The target is a bacterial integron gene cassette protein: MNMQLLQDIVEREFPDIISSTVLGEVNELRIFLNDGSFMDVWLSLKLNGRYSYHWERRALDNTVYRHDNAPHLKWQSVSTFPKHYHDGSEGNVTASYISDDPEMAVREFLLFVRETVTLRNE

The starting binder is a nanobody, numbered sequentially along its chain: EVQLVESGGGVVQPGGSLRLSCAASGFTIRNYYLYWYRQAAGIERELIASIDDDGDAGYVDSVKGRFTISRDNSENTMYLQMNSLRAEDTGLYYCASERIFGFGSPDDDFYWGQGTLVTVSS

The predicted pose of the binder on its target:
């Protein structure tokens, strides 16, 4: 169980976009971003391989981005089911290709965050 | 102590109906995805219905149109209305709950019920 390892990785590799981080009660990490948004990382302790990577922007531009693999049958037609991606809103769900390795997944998602924030600063 | 307790199983004739209940104690279902699984003899447990916190439901094809999942957050209970029952619906029915991620929530990953038996026979 390496949420502190994830915390150390993101603070070291993404200091340009991160303002602070907080470890939660049960295998959770909140990453506060410089633009006032945040990312929540959760890895299940009971269900091996179950996760949520959530980027919260509703206070800024009414968007959310999330990779998770909860098997909600509403999305069973998604080609990567149970993996799925909420792309800009809760209801806009597409295939998720994020790594199943949490260290890789968090890096992949923070790279996406960095790119998205950079484009908006044009 | 956290528990999910199913009730409402029984013996019914083909074409009949049953309503299963799943009562939660020790946590509130408001922030959970809720699931029904069934297990026929000699087969692995199968997810058949899901419902999210907004009440949006999903079903596998074999039960769609015949079964209805619902939740009552004020009674901390979910239900499965089973209509037009067939012999192949015979099995143990389990409810399950899976945390919808919310940073800072208490320990609440995933919970299974113990099952209730449904027998469809003439």
């Amino acid at each position: 169980m390496n949420m502190q390892l994830l915390q150390d990785i993101v603070e070291r590799e993404f200091p340009d976009i991160i303002s602070s981080t907080v470890l939660g009660e049960v295998n959770e990490l909140r990453i506060f971003l410089n633009d006032g948004s945040f990312m929540d990382v959760w890895l299940s302790l009971k269900l091996n391989g179950r996760y949520s990577y959530h980027w919260e922007r509703r206070a800024l531009d009414n968007t959310v981005y999330r990779h998770d693999n909860a098997p909600h049958l509403k999305w069973q037609s998604v080609s990567t089911f149970p993996k799925h991606y909420h792309d800009g809103s809760e209801g806009n769900v597409t295939a998720s290709y994020i790594s199943d390795d949490p260290e890789m997944a968090v890096r992949e998602f923070l790279l996406f965050v960095r790119e998205t924030v950079t484009l908006r600063n044009e | 102590e956290v528990q999910l307790v199913e009730s409402g199983g029984g013996v019914v004739q083909p074409g009949g109906s049953l309503r299963l209940s799943c009562a939660a104690s020790g946590f509130t279902i408001r922030n959970y995805y809720l699931y029904w699984y069934r297990q026929a003899a000699g087969i692995e447990r199968e997810l058949i219905a899901s419902i999210d916190d907004d009440g949006d439901a999903g079903y596998v094809d074999s039960v769609k149109g015949r079964f209805t999942i619902s939740r009552d957050n004020s009674e901390n209970t979910m239900y499965l209305q089973m209509n037009s029952l067939r012999a192949e619906d015979t099995g143990l029915y389990y409810c399950a709950s899976e945390r919808i991620f919310g940073f800072g929530s208490p320990d609440d990953d995933f919970y299974w019920g113990q099952g209730t038996l449904v027998t469809v026979s003439s």

All structures and effects on binding described here are computed predictions, not laboratory measurements.

What happens if the binder goes from Y to V at position 35 and Y to Q at position 59? Y35, in CDR1, rests against target P71, while the backbone of Y59, in CDR2, hydrogen-bonds to target Q76. Predicted affinity decreases, so the starting design remains the baseline. Q59 keeps the backbone bond, but V35 makes no lasting contact, and binder D56 stops packing against target K74. Valine may simply be too short to reach the proline.

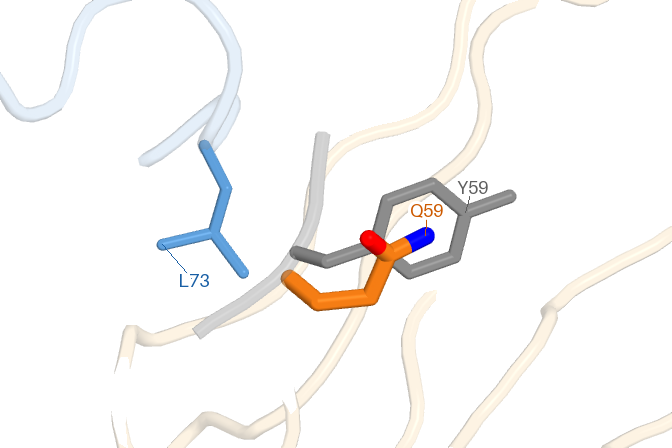
Y to Q at position 59 beside target L73, with the old side chain gray, the new one orange and the target blue. These views use one predicted model apiece and draw its polar contacts as dashes; the text goes by what most predictions agree on, which may be fewer bonds.

What about I to V at position 51 with D to K at position 107? I51 only grazes target H72, and D107, in CDR3, grazes target V26. Predicted affinity is essentially unchanged, and neither edit is kept. V51 has no stable contact and K107 still just brushes V26, so both probably contribute little in this pose.

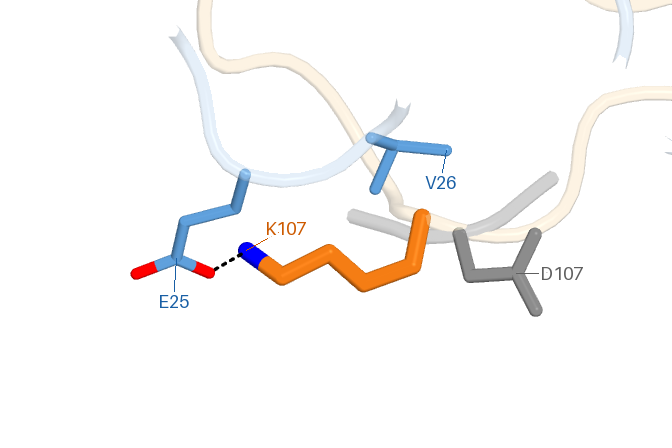
D to K at position 107, with target E25 and V26.

How does the binder take S to Q at position 50 and F to S at position 103? S50 hydrogen-bonds to target H72 and the backbone of L73. F103 covers a target patch that includes V22, L23, E28 and R30. The pair is expected to hurt badly and is dropped. No reliable pose emerges, so crowding at 50 and lost packing at 103 are only guesses.

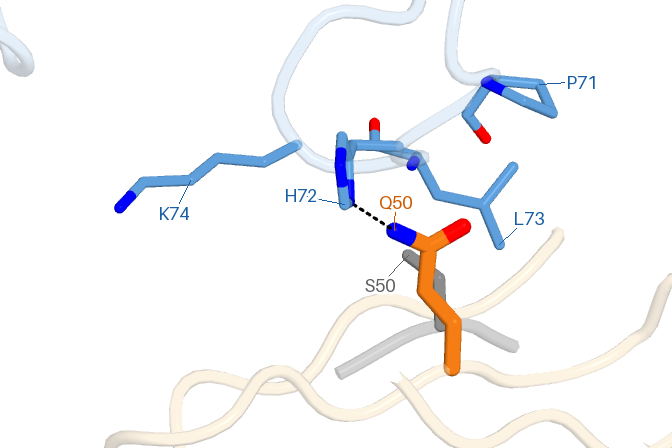
S to Q at position 50, with target P71, H72, L73 and K74.

What comes of R to P at position 99 and F to Y at position 103? R99 forms a salt bridge with target E28, and F103 lies on the patch just described. Predicted affinity increases, and this becomes the baseline. Neither new residue holds a steady contact, and binder G104 loses its backbone bond to target E28, so the contacts don't explain the gain. Proline may favor a useful CDR3 shape.

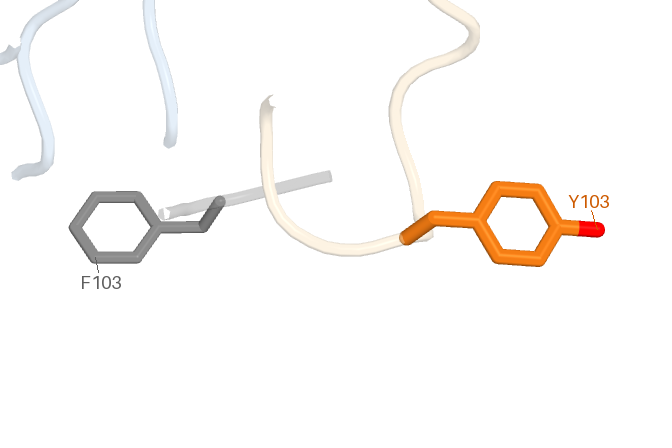
F to Y at position 103, with the old binder laid onto the new pose and no target residue near enough to draw.

What do two glutamates do, D to E at position 54 and Y to E at position 103? Neither old residue has a steady partner on the target. The result is superior by the score, and both edits carry forward. E54 still has no partner, but E103 forms a salt bridge with target R58. That charge pairing is a plausible reason, though the step doesn't isolate it.

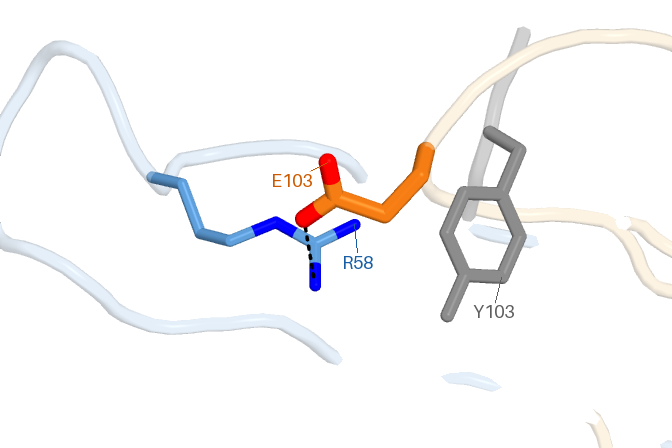
Y to E at position 103, with target R58.

How about P to V at position 99 and G to N at position 102? In this baseline, P99 leans on target W42, and G102 skims target H54, E56 and R58. Predicted affinity decreases sharply, and the baseline stands. V99 hardly reaches W42, N102 brushes target E28, and binder S50 and D52 lose their hydrogen bonds to target H72. Proline and glycine have unusual backbone preferences, so replacing both may reshape the loop.

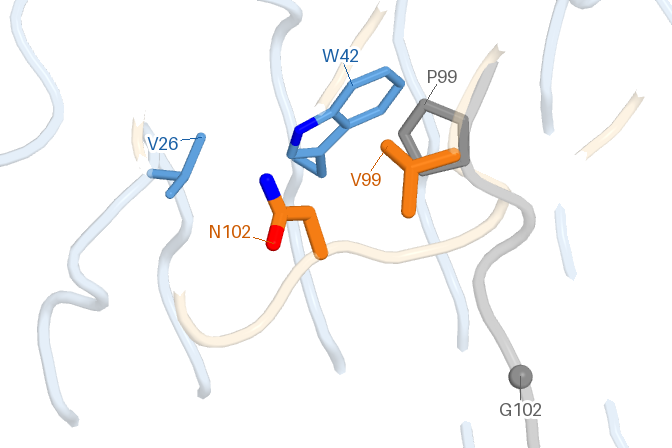
P to V at position 99 and G to N at position 102, with target V26 and W42 and the old binder laid onto the new pose.

Where do Y to A at position 59 and S to D at position 105 lead? Y59 has its backbone bond to target Q76, and S105 hydrogen-bonds to target E28. The variant is about level by the score and isn't adopted. A59 makes only glancing contact, and D105 puts a negative charge beside E28. A new hydrogen bond from binder Y35 to target H72 may help compensate, as S50 loses its own.

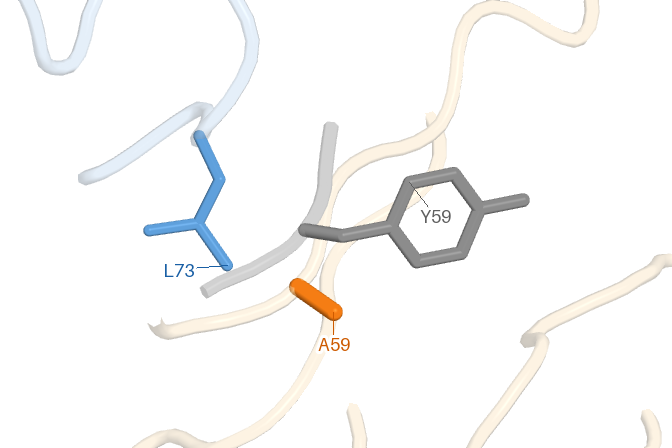
Y to A at position 59, with target L73.

What if a step combines D to I at position 52, D to H at position 56, G to E at position 102 and D to Y at position 107? D52 and the backbone of D56 hydrogen-bond to target H72, and D56 forms a salt bridge with target K74. G102 and D107 touch only lightly. These edits are expected to hurt greatly and are discarded. I52 and H56 keep some packing but lose those polar bonds, E102 meets the like-charged target E90, and Y107 stays peripheral. Poorer charge matching at both sites is a likely cause.

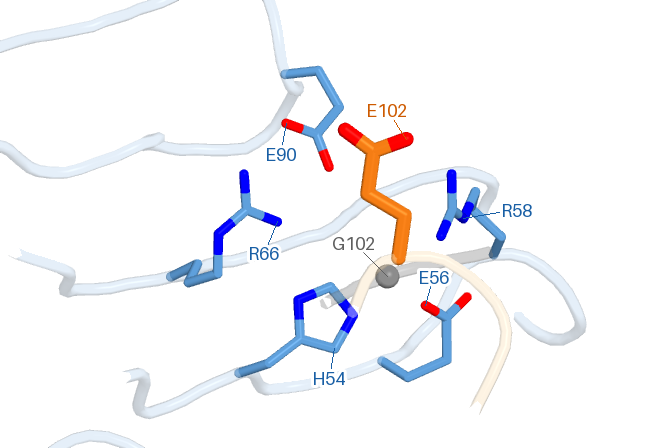
G to E at position 102, with target H54, E56, R58, R66 and E90.

How do D to Y at position 56 and F to R at position 110 fare? D56 pairs with target K74, while F110 sits against target L47 and bonds through its backbone to K46. The variant is far inferior by the score and is set aside. Y56 still touches K74 but cannot form the salt bridge, and R110 brings a positive charge near target R50. Either electrostatic change could be costly.

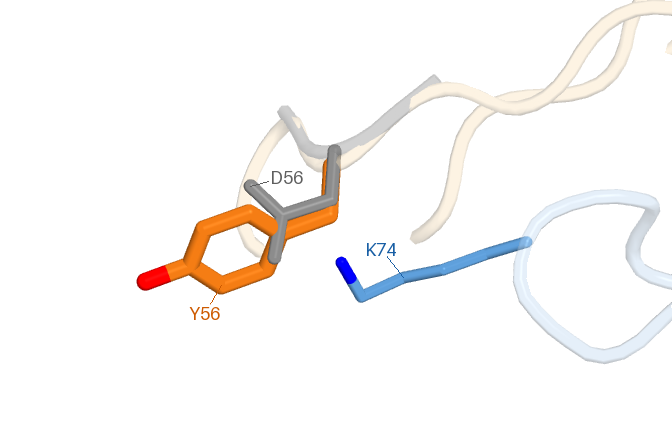
D to Y at position 56, with target K74.

What follows from E to L at position 98 and E to Y at position 103? These glutamates form salt bridges with target R50 and R58, respectively. Predicted affinity decreases steeply, so both stay. L98 retains only its packing against target A70, Y103 finds no stable partner, and binder P99 comes off target W42. The loop has probably lost anchoring with nothing to replace it.

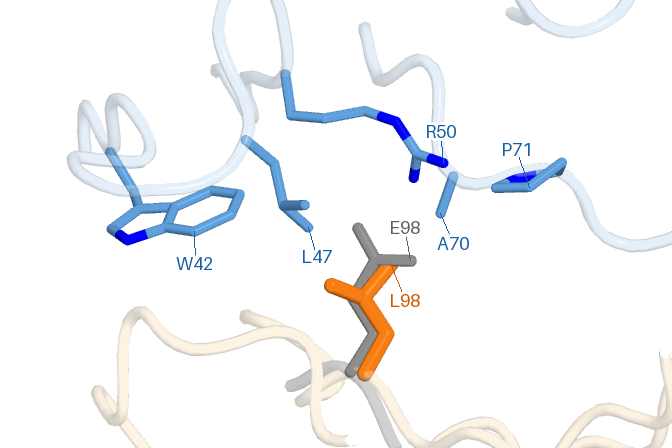
E to L at position 98, with target W42, L47, R50, A70 and P71.

And P to I at position 99, paired with G to N at position 102? P99 again starts against target W42, with G102 lightly touching the area around target R58. The pair is expected to hurt substantially and isn't kept. I99 scarcely meets W42, and N102 grazes target E28 and D40. This echoes the valine step, but since both include N102, the blame can't be pinned on position 99.

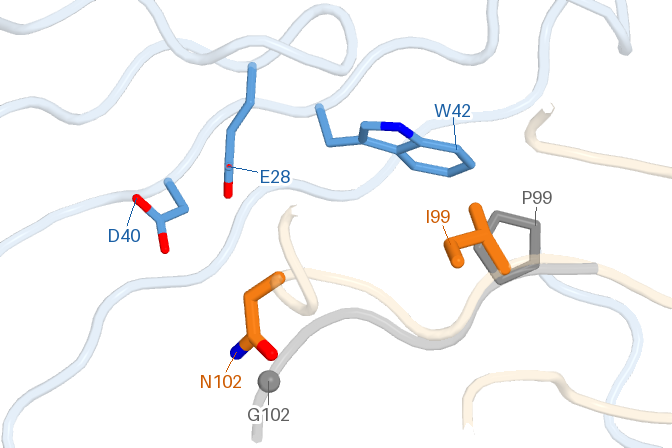
P to I at position 99 and G to N at position 102, with target E28, D40 and W42 and the old binder laid onto the new pose.

What is the effect of D to M at position 52, G to K at position 58, F to R at position 101 and F to P at position 110? D52 bonds to target H72, and G58 skims target H72 through K74. F101 lies against target W42 and S52, and F110 against target L47. By the score this is far inferior, and the baseline holds. The binder can't be placed with confidence, so no contact can explain the loss.

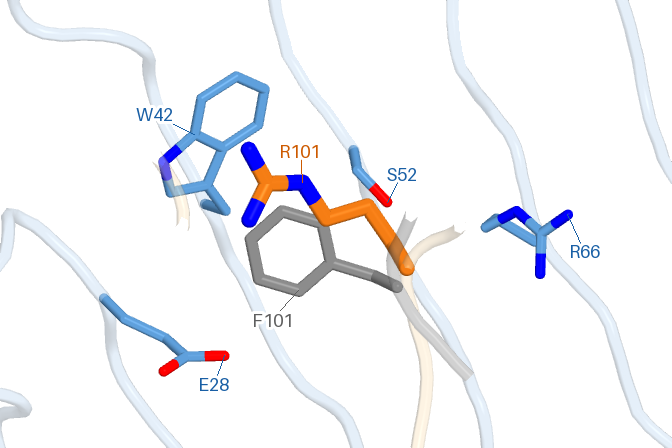
F to R at position 101, with target E28, W42, S52 and R66.

What about P to R at position 99 with D to E at position 109? P99 rests on target W42, and D109 hydrogen-bonds to target S44 and the backbone of L45 and K46. Predicted affinity decreases by a wide margin, and neither edit survives. E109 keeps those bonds and adds one to W42, while R99 has no steady contact and binder E98 loses packing. Losing proline is the likelier culprit, though it is never changed alone.

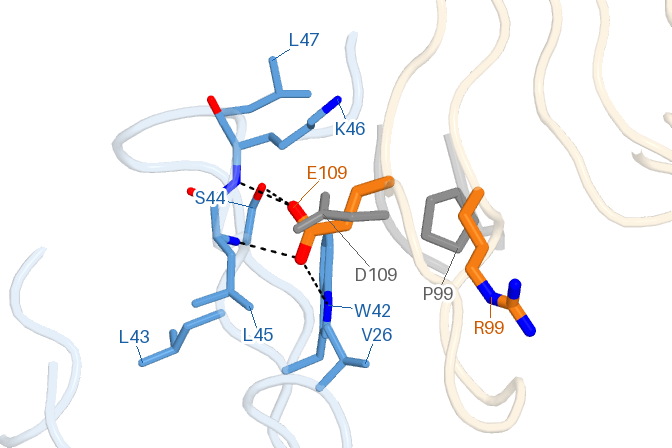
P to R at position 99 and D to E at position 109, with target V26 and W42 through L47.

How does the design respond to Y to D at position 33 and G to S at position 102? Y33 lies against target A70 and H72, and G102 grazes target R58. The edits are expected neither to help nor to hurt much, and are left behind. D33 hydrogen-bonds to H72 and the S102 backbone to R58, but binder S50 and D52 lose their bonds to H72. Gains and losses may cancel.

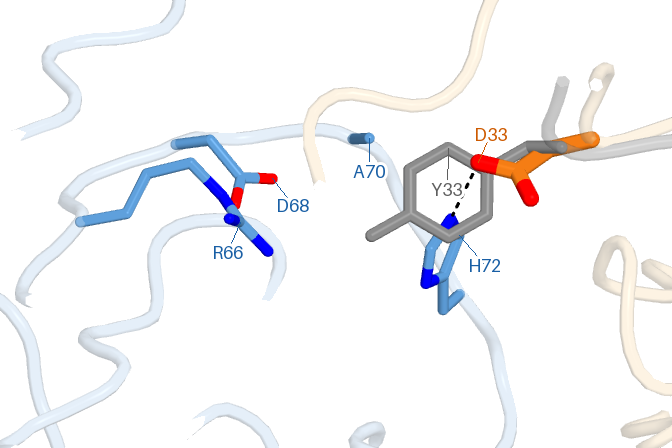
Y to D at position 33, with target R66, D68, A70 and H72.

What do two tyrosines bring, E to Y at position 98 and D to Y at position 108? E98 pairs with target R50 and touches A70, while D108 only brushes target V26. Predicted affinity stays about the same, and the baseline is unchanged. Y108 remains marginal, but Y98 spreads across target W42, L47, R50, A70 and P71. That broad packing, which leucine lacked, may offset the salt bridges lost at binder positions 98 and 103.

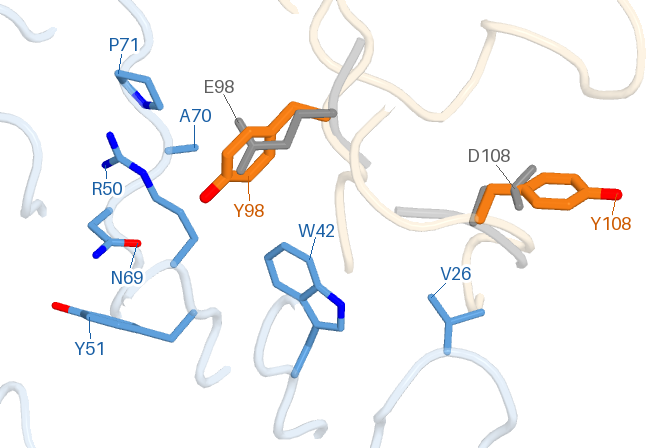
E to Y at position 98 and D to Y at position 108, with target residues including V26, W42, R50, A70 and P71.

What happens with S to P at position 50 and D to M at position 107? S50 bonds to target H72 and L73, whereas D107 hardly touches target V26. The pair is expected to hurt severely and is rejected. There is no trustworthy pose to inspect. Since position 107 tolerated lysine, suspicion falls on the proline, which removes a hydroxyl and may distort the backbone.

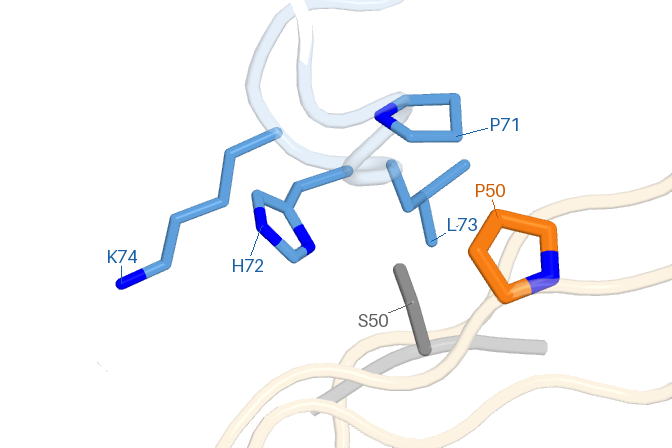
S to P at position 50, with target P71, H72, L73 and K74.

What if a stretch of CDR3 is rewritten, with F to P at position 101, G to R at position 102, E to F at position 103 and G to N at position 104? F101 contacts target W42, S52 and R66, G102 skims target R58, E103 pairs with that arginine, and G104 has no steady partner. Predicted affinity increases, and all four edits enter the baseline. P101 sits against S52 and R66, F103 makes no lasting contact, and N104 hydrogen-bonds to target E28. R102 forms a salt bridge with target E90 and a backbone bond to R58, and binder D107 now engages target V26. Together these may outweigh the lost E103 bridge and the closeness of two arginines.

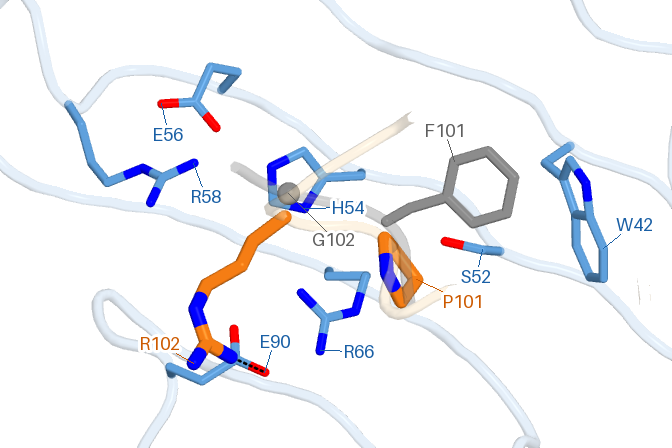
F to P at position 101 and G to R at position 102, with target residues including W42, S52, R58, R66 and E90.

How do S to N at position 50 and G to P at position 58 compare? S50 still bonds to target H72 and L73, and G58 grazes the same loop. The variant is far inferior by the score and is dropped. N50 keeps only the bond to the L73 backbone, and P58 presses against target L73 and K74. Binder Y33, Y35 and D52 each lose a contact, suggesting that the extra bulk disturbs a close fit.

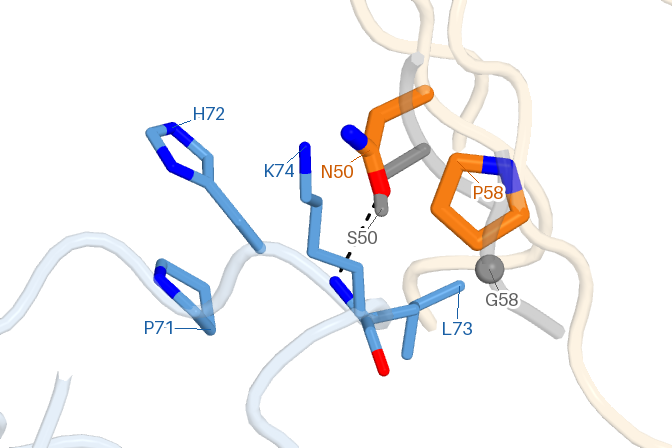
S to N at position 50 and G to P at position 58, with target P71, H72, L73 and K74.

The best design overall comes from the step that rewrites positions 101 to 104: EVQLVESGGGVVQPGGSLRLSCAASGFTIRNYYLYWYRQAAGIERELIASIDDEGDAGYVDSVKGRFTISRDNSENTMYLQMNSLRAEDTGLYYCASEPIPRFNSPDDDFYWGQGTLVTVSS

It differs from the start by E54, P99, P101, R102 and N104, with position 103 back at phenylalanine. Its predicted affinity is far higher than the start's, and its interface is modelled with confidence.

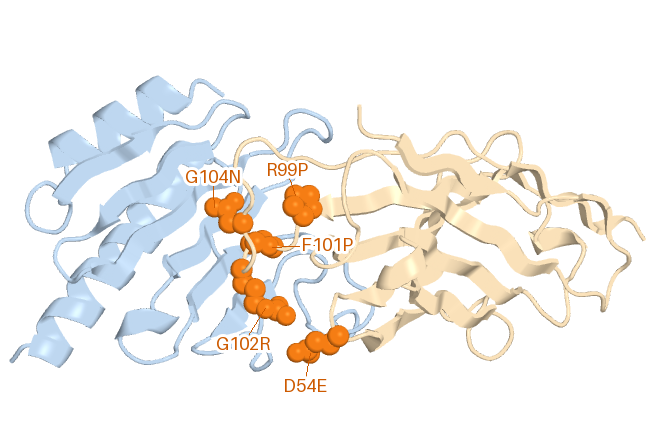
The final complex, with the target pale blue, the binder pale orange and side chains that differ from the start as orange spheres.

So what does this target want? Around its P71 to K74 loop, the predictions favor a snug set of binder residues: aromatic Y35 against P71, a small polar S50 and D52 beside H72, acidic D56 facing K74, and glycine at 58. In CDR3, they favor proline at 99 against target W42, hydrophobic F110 on target L47, and either an acid or a broadly packing tyrosine at 98 near target R50. Binder D109 supplies hydrogen bonds to target S44 through K46. P101, R102, F103 and N104 are favored as a group, which puts a positive charge at target E90 and a hydrogen bond at target E28.

The predictions disfavor variants that enlarge binder positions 50 or 58, replace P99, remove the acid at 56, or put an acid at 102 or a base at 110. Because every step changes several residues, these preferences are best read as patterns across combinations.